Editing a nanobody against a plasmid stabilization protein

The target is a plasmid stabilization protein from Aquimarina, or possibly one domain of it. Its site spans strands, loops and parts of helices, mixing hydrophobic side chains with positively charged ones.

Target sequence: MVLKTALQFAKDFKSIKDVSLRHKVKHVLESLKTAKSVNDVPHFKKINGNDKAYKMGIGFYYLVGIITSEQEITLMRLLHRDQVLQVIKNT

The binder starts as this nanobody: EVQLLESGGGLVQPGGSLRLSCAASGRISSDDIMAWFRQAPGKERELVSEIASFGDTRYADSVKGRFTISRDNSKNTLYLQMNSLKPEDTAVYYCNAYVVEGLRGVRYWGQGTLVTVSS

Co-folded model of the target and the binder:
Amino acid sequence: MVLKTALQFAKDFKSIKDVSLRHKVKHVLESLKTAKSVNDVPHFKKINGNDKAYKMGIGFYYLVGIITSEQEITLMRLLHRDQVLQVIKNT
Amino acid sequence: EVQLLESGGGLVQPGGSLRLSCAASGRISSDDIMAWFRQAPGKERELVSEIASFGDTRYADSVKGRFTISRDNSKNTLYLQMNSLKPEDTAVYYCNAYVVEGLRGVRYWGQGTLVTVSS
């Protein structure tokens, strides 16, 4: 697939100081480049309520991407779970 | 919807061990973050340990080297092995799942299991 990165994704990635996490993210980027579709990348899942948005958990972070064409994905954000709006439900 | 049920709590002497289990049901995956929290009487609920995708773990400083978090994705079960228990570990232990639904983080809580460490 063609892999593109938004400016904010590049900033998000540069802010990560954990070497192990940086290696895991780079490995995921390599997998996206060689994949035929996002559905062939393990753990990369469509976001409910958006037909073109996908997410993947990497450690305590979430990688968010948008399908911009049939064979192209743009990586938008790499967010720590604390940067995601939280809703608390008791079970 | 995610439902969580803890078990394995009880009374144990200082230096003893317990293993907590949390059975998860509903829409949970290996990408979701699971955790153990605890709440001692009169105190705020505090993080004990968490486990994320790719097996990444974190521990509160007070439990490092004594507690081990693990999960069995085939059984949707979270574990906490607690060794070298101290009276200050006495608390209600809660299972927690952090699930991202539609770009929102949702926390699900169990009802808790009591651990008492006393002579």

All structures and changes in binding described here are computed with a model, not measured. Numbering runs sequentially along each chain and follows no antibody scheme. Each step edits the incumbent, the best design so far, and is compared with it. Edits carry forward only when the variant comes out ahead.

1. What does changing leucine 103 to asparagine do in the binder's CDR3 loop? The prediction is about level. Leu103 rests against target Ile47 and Val64, while asparagine meets target Ile88 instead, perhaps an even trade.

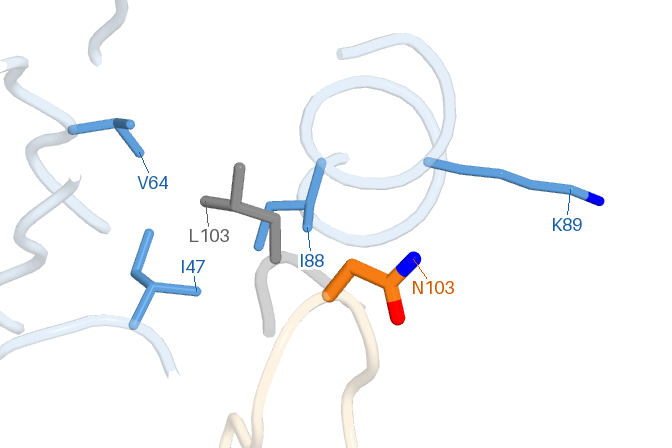
Leucine 103 to asparagine near target Ile47, Val64 and Ile88, with the old side chain gray, the new one orange and target residues blue. Each close-up shows one of several predicted models, with close polar atoms joined by dashes; the text goes by what most predictions agree on, which may be fewer bonds.

2. How does glycine 105 to phenylalanine fare? It comes out far behind in the prediction. Gly105 forms backbone hydrogen bonds with target Leu85 and Val87, as neighboring strands do. A bulky ring may obstruct that pairing, though the variant cannot be placed reliably.

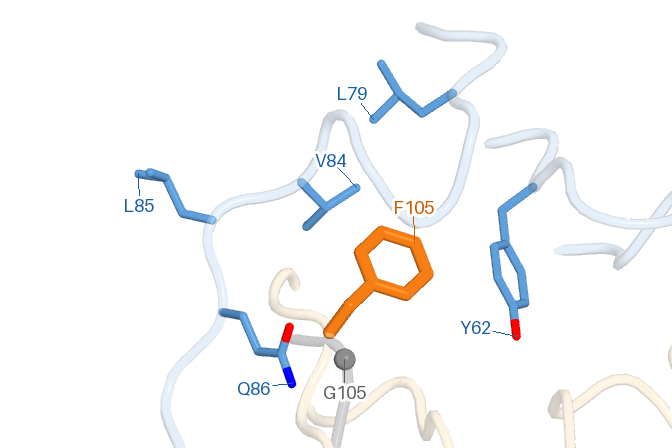
Glycine 105 to phenylalanine, beside target Val84, Leu85 and Gln86.

3. What if serine 53 goes to glycine, phenylalanine 54 to tryptophan and tyrosine 98 to leucine? The result is roughly a tie. Position 53 loses its hydrogen bonds to the target backbone, the ring at 54 trades target Met56 and Ile58 for Val28, and position 98 trades target Tyr62 and Gln86 for Leu85. A new salt bridge from binder Asp32 to target Lys55 may help offset the losses.

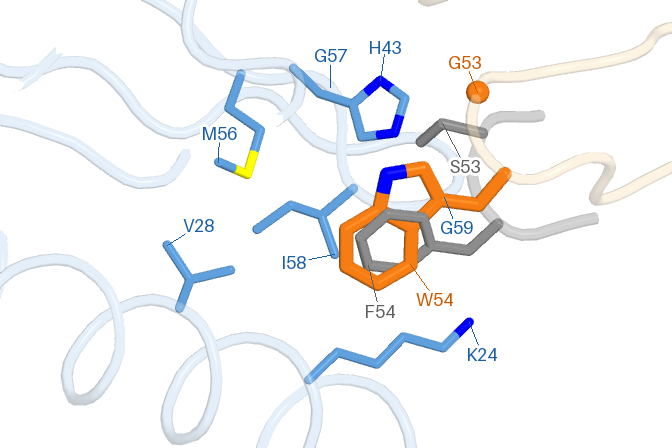
Phenylalanine 54 to tryptophan and serine 53 to glycine, near target Lys24, Val28 and Gly59.

4. And tyrosine 98 to phenylalanine, in CDR3? This comes out ahead in the prediction and becomes the incumbent. The ring still lies against target Tyr62, Arg81 and Gln86 but loses its hydrogen bond to the Arg81 backbone, while binder Glu101 gains a salt bridge with target Lys89. Packing seems to matter more here than the hydroxyl, which can be costly to bury.

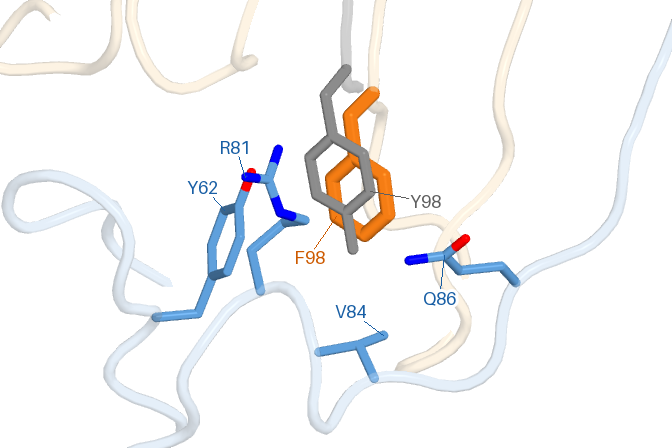
Tyrosine 98 to phenylalanine, among target Tyr62, Arg81 and Gln86.

5. What follows from serine 30 to phenylalanine, in CDR1? The variant moves ahead, and the edit is kept. Serine only grazes target His43, whereas phenylalanine packs against it, a plausible source of the gain. Binder Asp31 also gains a salt bridge with target Lys55, while binder Arg107 loses a backbone hydrogen bond to target Lys89.

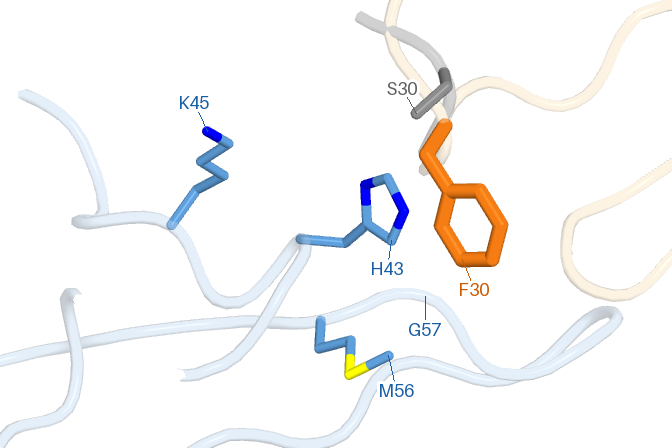
Serine 30 to phenylalanine, near target His43 and Met56.

6. How about aspartate 31 to serine, alanine 52 to tyrosine and tyrosine 108 to leucine? Together they fall far behind. In the incumbent, Asp31 pairs with target Lys55, Ala52 sits against target Gly59 and Phe60, and Tyr108 lies on target Lys89 and Thr91. The variant has no dependable pose, and this step cannot separate the edits.

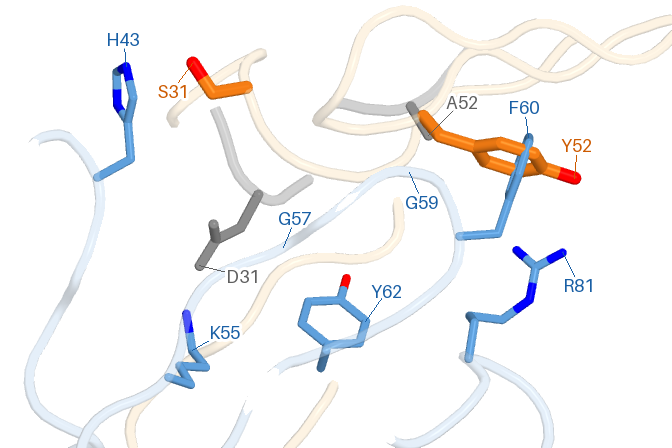
Aspartate 31 to serine and alanine 52 to tyrosine, overlaid on the earlier pose near target Lys55, Gly59 and Phe60.

7. What happens with alanine 52 to valine, phenylalanine 54 to arginine and valine 106 to glutamine? The prediction puts them far behind. Valine may crowd target Gly59 and Phe60, and arginine brings positive charge to a position touching target Lys24. Val106 previously rested on target Lys89. With no trustworthy placement, the cause stays uncertain.

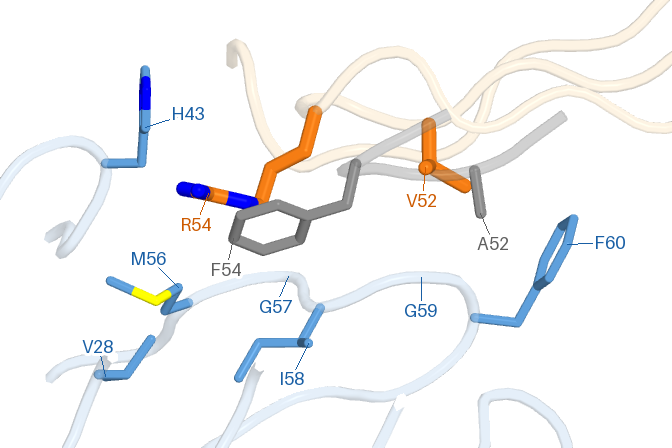
Phenylalanine 54 to arginine and alanine 52 to valine, near target Met56, Ile58 and Phe60.

8. Where does glutamate 101 to glycine land? It finishes about even with the incumbent. The salt bridge to target Lys89 disappears, and glycine merely brushes target Ile47, Asn48 and Lys55. That bridge apparently adds little, as is common for charge pairs exposed to water.

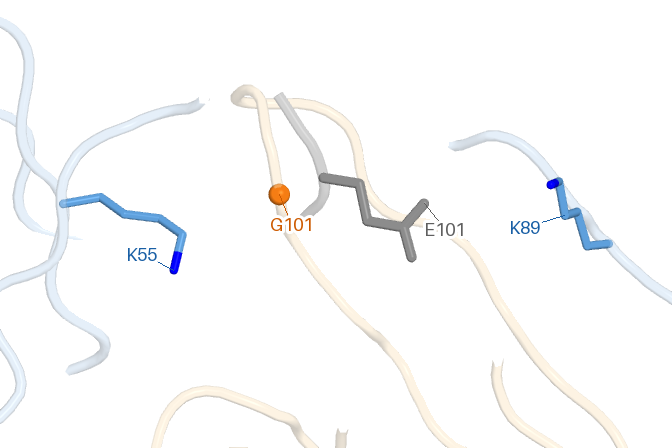
Glutamate 101 to glycine, with target Lys55 and Lys89.

9. What about glycine 105 to glutamate? It trails by a wide margin. Glutamate touches target Leu85, but the backbone bonds to Leu85 and Val87 are gone, and binder Phe98 loses contact with target Tyr62 and Gln86. As with phenylalanine, adding a side chain here seems to upset the strand pairing.

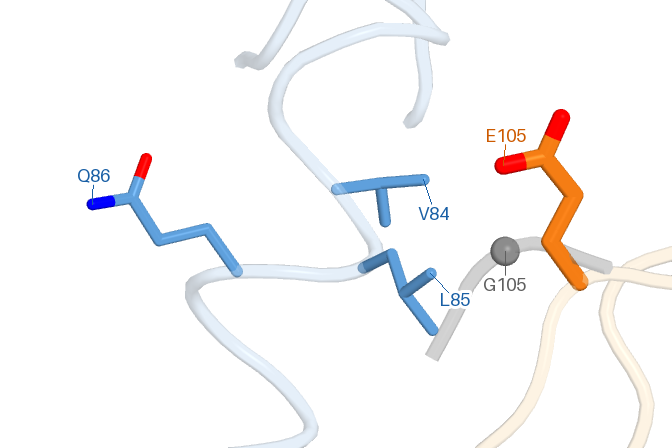
Glycine 105 to glutamate, beside target Val84, Leu85 and Gln86.

10. How does phenylalanine 30 to leucine compare? It comes out far behind in the prediction. Both side chains touch target His43, though a flat ring may suit histidine better. Elsewhere, binder Phe54 and Asp56 lose packing with target Lys24 and Phe60 respectively, while backbone bonds to target Lys89 appear. These mixed shifts do not explain so large a drop.

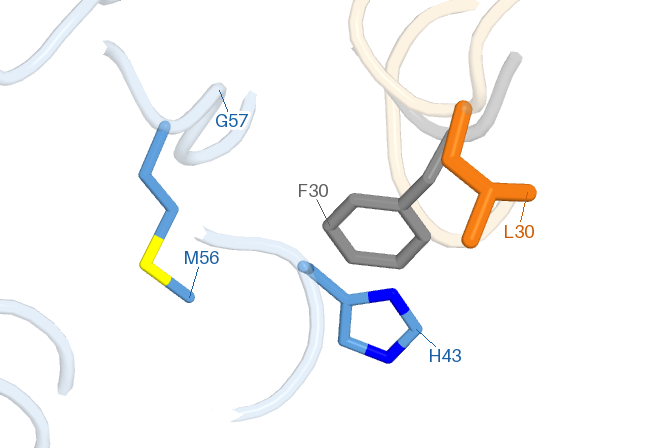
Phenylalanine 30 to leucine, near target His43 and Met56.

11. What does phenylalanine 98 to glutamate bring? The design comes out behind. Glutamate forms a salt bridge with target Arg81 but gives up the ring's packing against target Tyr62, Arg81, Val84 and Gln86. One charge pair appears a poor substitute for that broad contact.

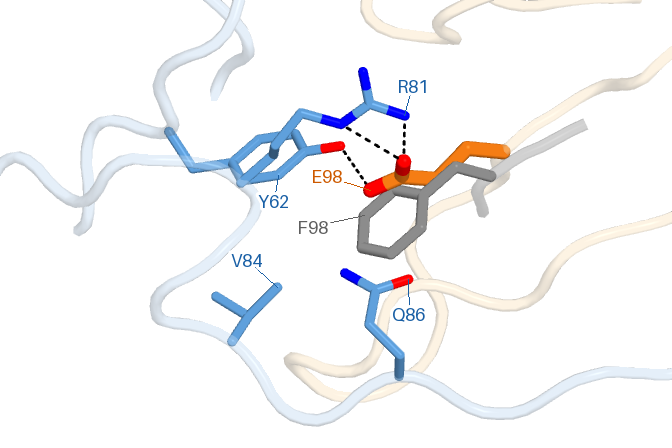
Phenylalanine 98 to glutamate, among target Tyr62, Arg81 and Val84.

12. And aspartate 31 to leucine? The prediction leaves it far behind. Asp31 bridges to target Lys55, bonds to the backbone of target Gly57 and uses its own backbone to bond with target Tyr62. Leucine only leans on target His43 and Gly57, suggesting that this spot needs hydrogen bonding.

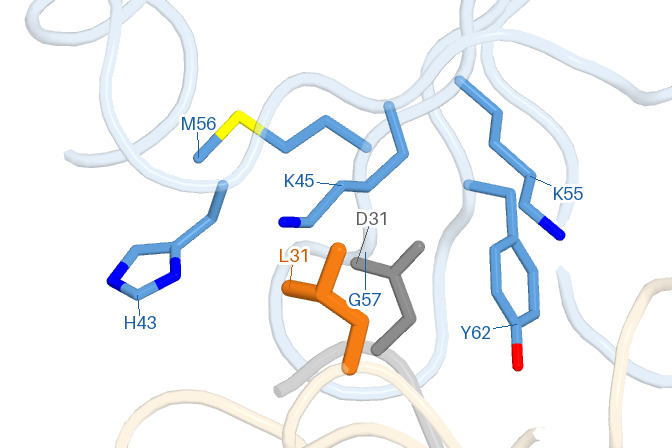
Aspartate 31 to leucine, near target His43, Lys55, Gly57 and Tyr62.

13. What comes of aspartate 31 to glutamine, alanine 52 to leucine and valine 100 to tryptophan? They end up far behind. All three enlarge side chains that already touch the target between Lys55 and Tyr62. Crowding is plausible, but no reliable structure emerges to show it.

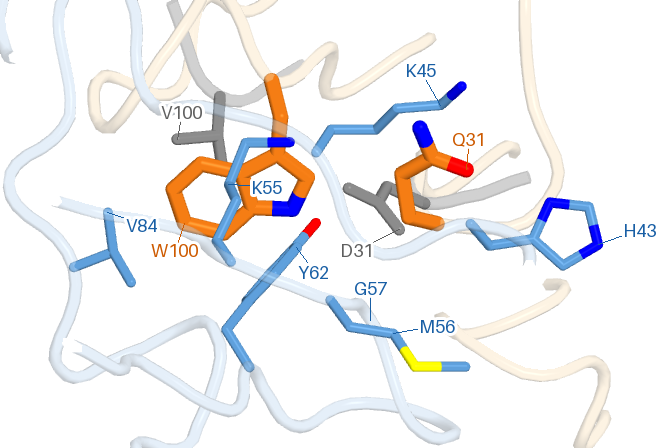
Aspartate 31 to glutamine and valine 100 to tryptophan, overlaid on the earlier pose near target Lys55 and Tyr62.

14. How does aspartate 31 to serine do alone? It comes out about level, so Asp31 stays. The salt bridge to target Lys55 goes, but the hydrogen bonds with target Gly57 and Tyr62 survive, and these seem the important part. The setback in step 6 therefore probably involves its other edits.

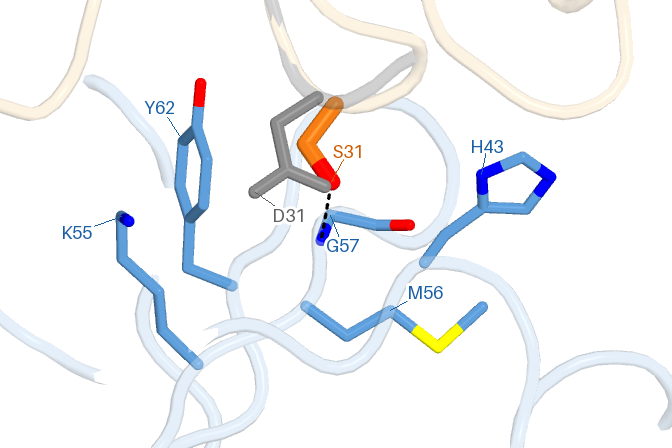
Aspartate 31 to serine, near target Lys55, Gly57 and Tyr62.

15. What if valine 100 goes to glutamate, leucine 103 to phenylalanine and glycine 105 to arginine? The variant drops far behind in the prediction. Glu100 pairs with target Lys55, and Phe103 reaches target Asn48 and Gly49. Arg105, however, loses glycine's backbone bonds and sits near the like charge of target Arg81. Steps 2 and 9 make it the leading suspect, though it is not isolated here.

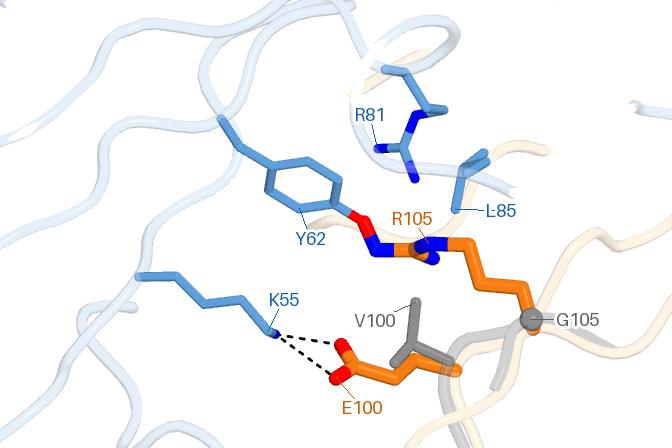
Glycine 105 to arginine and valine 100 to glutamate near target Lys55, Arg81 and Leu85, with the old binder laid onto the new pose.

16. What if valine 100 goes to tyrosine, leucine 103 to tyrosine and arginine 107 to tyrosine? The trio comes out ahead and carries forward. Tyr100 keeps valine's contacts with target Lys55 and Tyr62 and adds Val84. Tyr103 settles against target Ile47, which leucine only skims in the incumbent. Tyr107 removes a positive charge near target Arg81, rests on target Gln86 and makes a backbone bond with target Val87. Any of these may contribute.

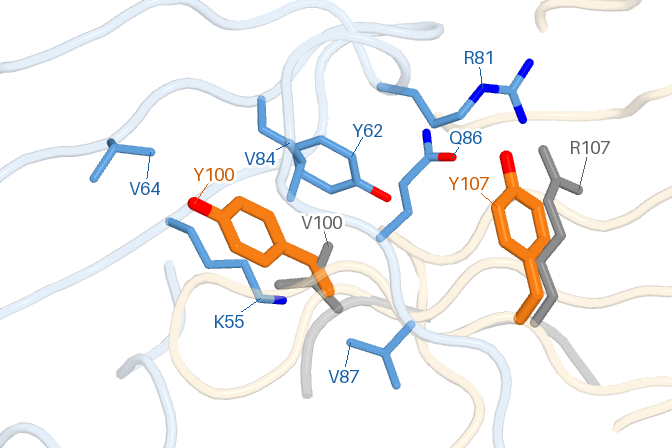
Valine 100 to tyrosine and arginine 107 to tyrosine, near target Tyr62, Arg81, Val84 and Gln86.

17. Where does phenylalanine 98 to aspartate finish? It lands far behind in the prediction. Like glutamate, aspartate bridges to target Arg81 while giving up the packing on target Tyr62, Val84 and Gln86. Being shorter, it may fill the ring's space even less well.

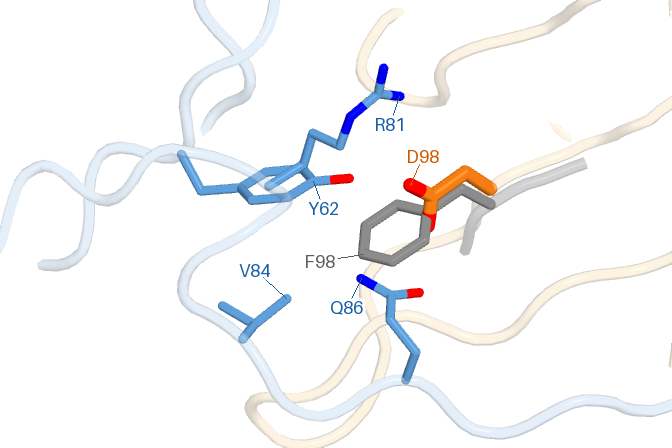
Phenylalanine 98 to aspartate, among target Tyr62, Arg81 and Gln86.

18. What does returning tyrosine 103 to leucine do? The design falls behind. Leucine touches target Ile88 in place of Ile47. This isolates one edit from step 16 and suggests that the ring on Ile47 helps, at least alongside the other two tyrosines.

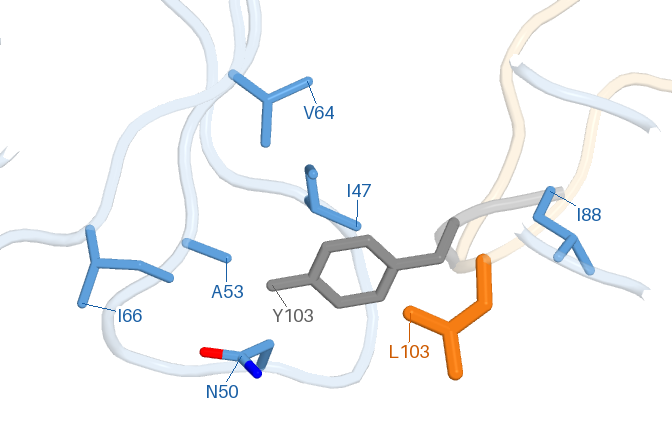
Tyrosine 103 to leucine, near target Ile47 and Ile88.

The best design is the one from step 16. It carries serine 30 to phenylalanine, tyrosine 98 to phenylalanine, and tyrosines at 100, 103 and 107. It comes out far ahead of the start in the prediction, with moderate confidence in its modelled interface.

Final sequence: EVQLLESGGGLVQPGGSLRLSCAASGRISFDDIMAWFRQAPGKERELVSEIASFGDTRYADSVKGRFTISRDNSKNTLYLQMNSLKPEDTAVYYCNAFVYEGYRGVYYWGQGTLVTVSS

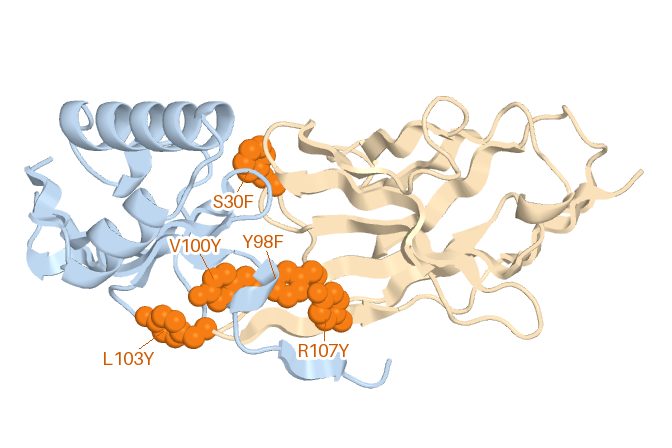
The final complex, with the target pale blue, the binder pale orange and side chains that differ from the start as orange spheres.

The predictions favor aromatic side chains at several binder positions: Phe30 against target His43, Phe98 across target Tyr62, Arg81, Val84 and Gln86, and Tyr103 on target Ile47. Binder Tyr100 and Tyr107 are supported only as part of a group. Position 31 does best with a small hydrogen-bonding residue, aspartate or serine, and position 105 with glycine, whose backbone pairs with target Leu85 and Val87.

The predictions argue against replacing Gly105, placing leucine at 30 or 31, or trading the ring at 98 for an acid, even when a salt bridge results. Binder Ala52, against target Gly59 and Phe60, is probably best left small, although larger residues there appear only alongside other edits.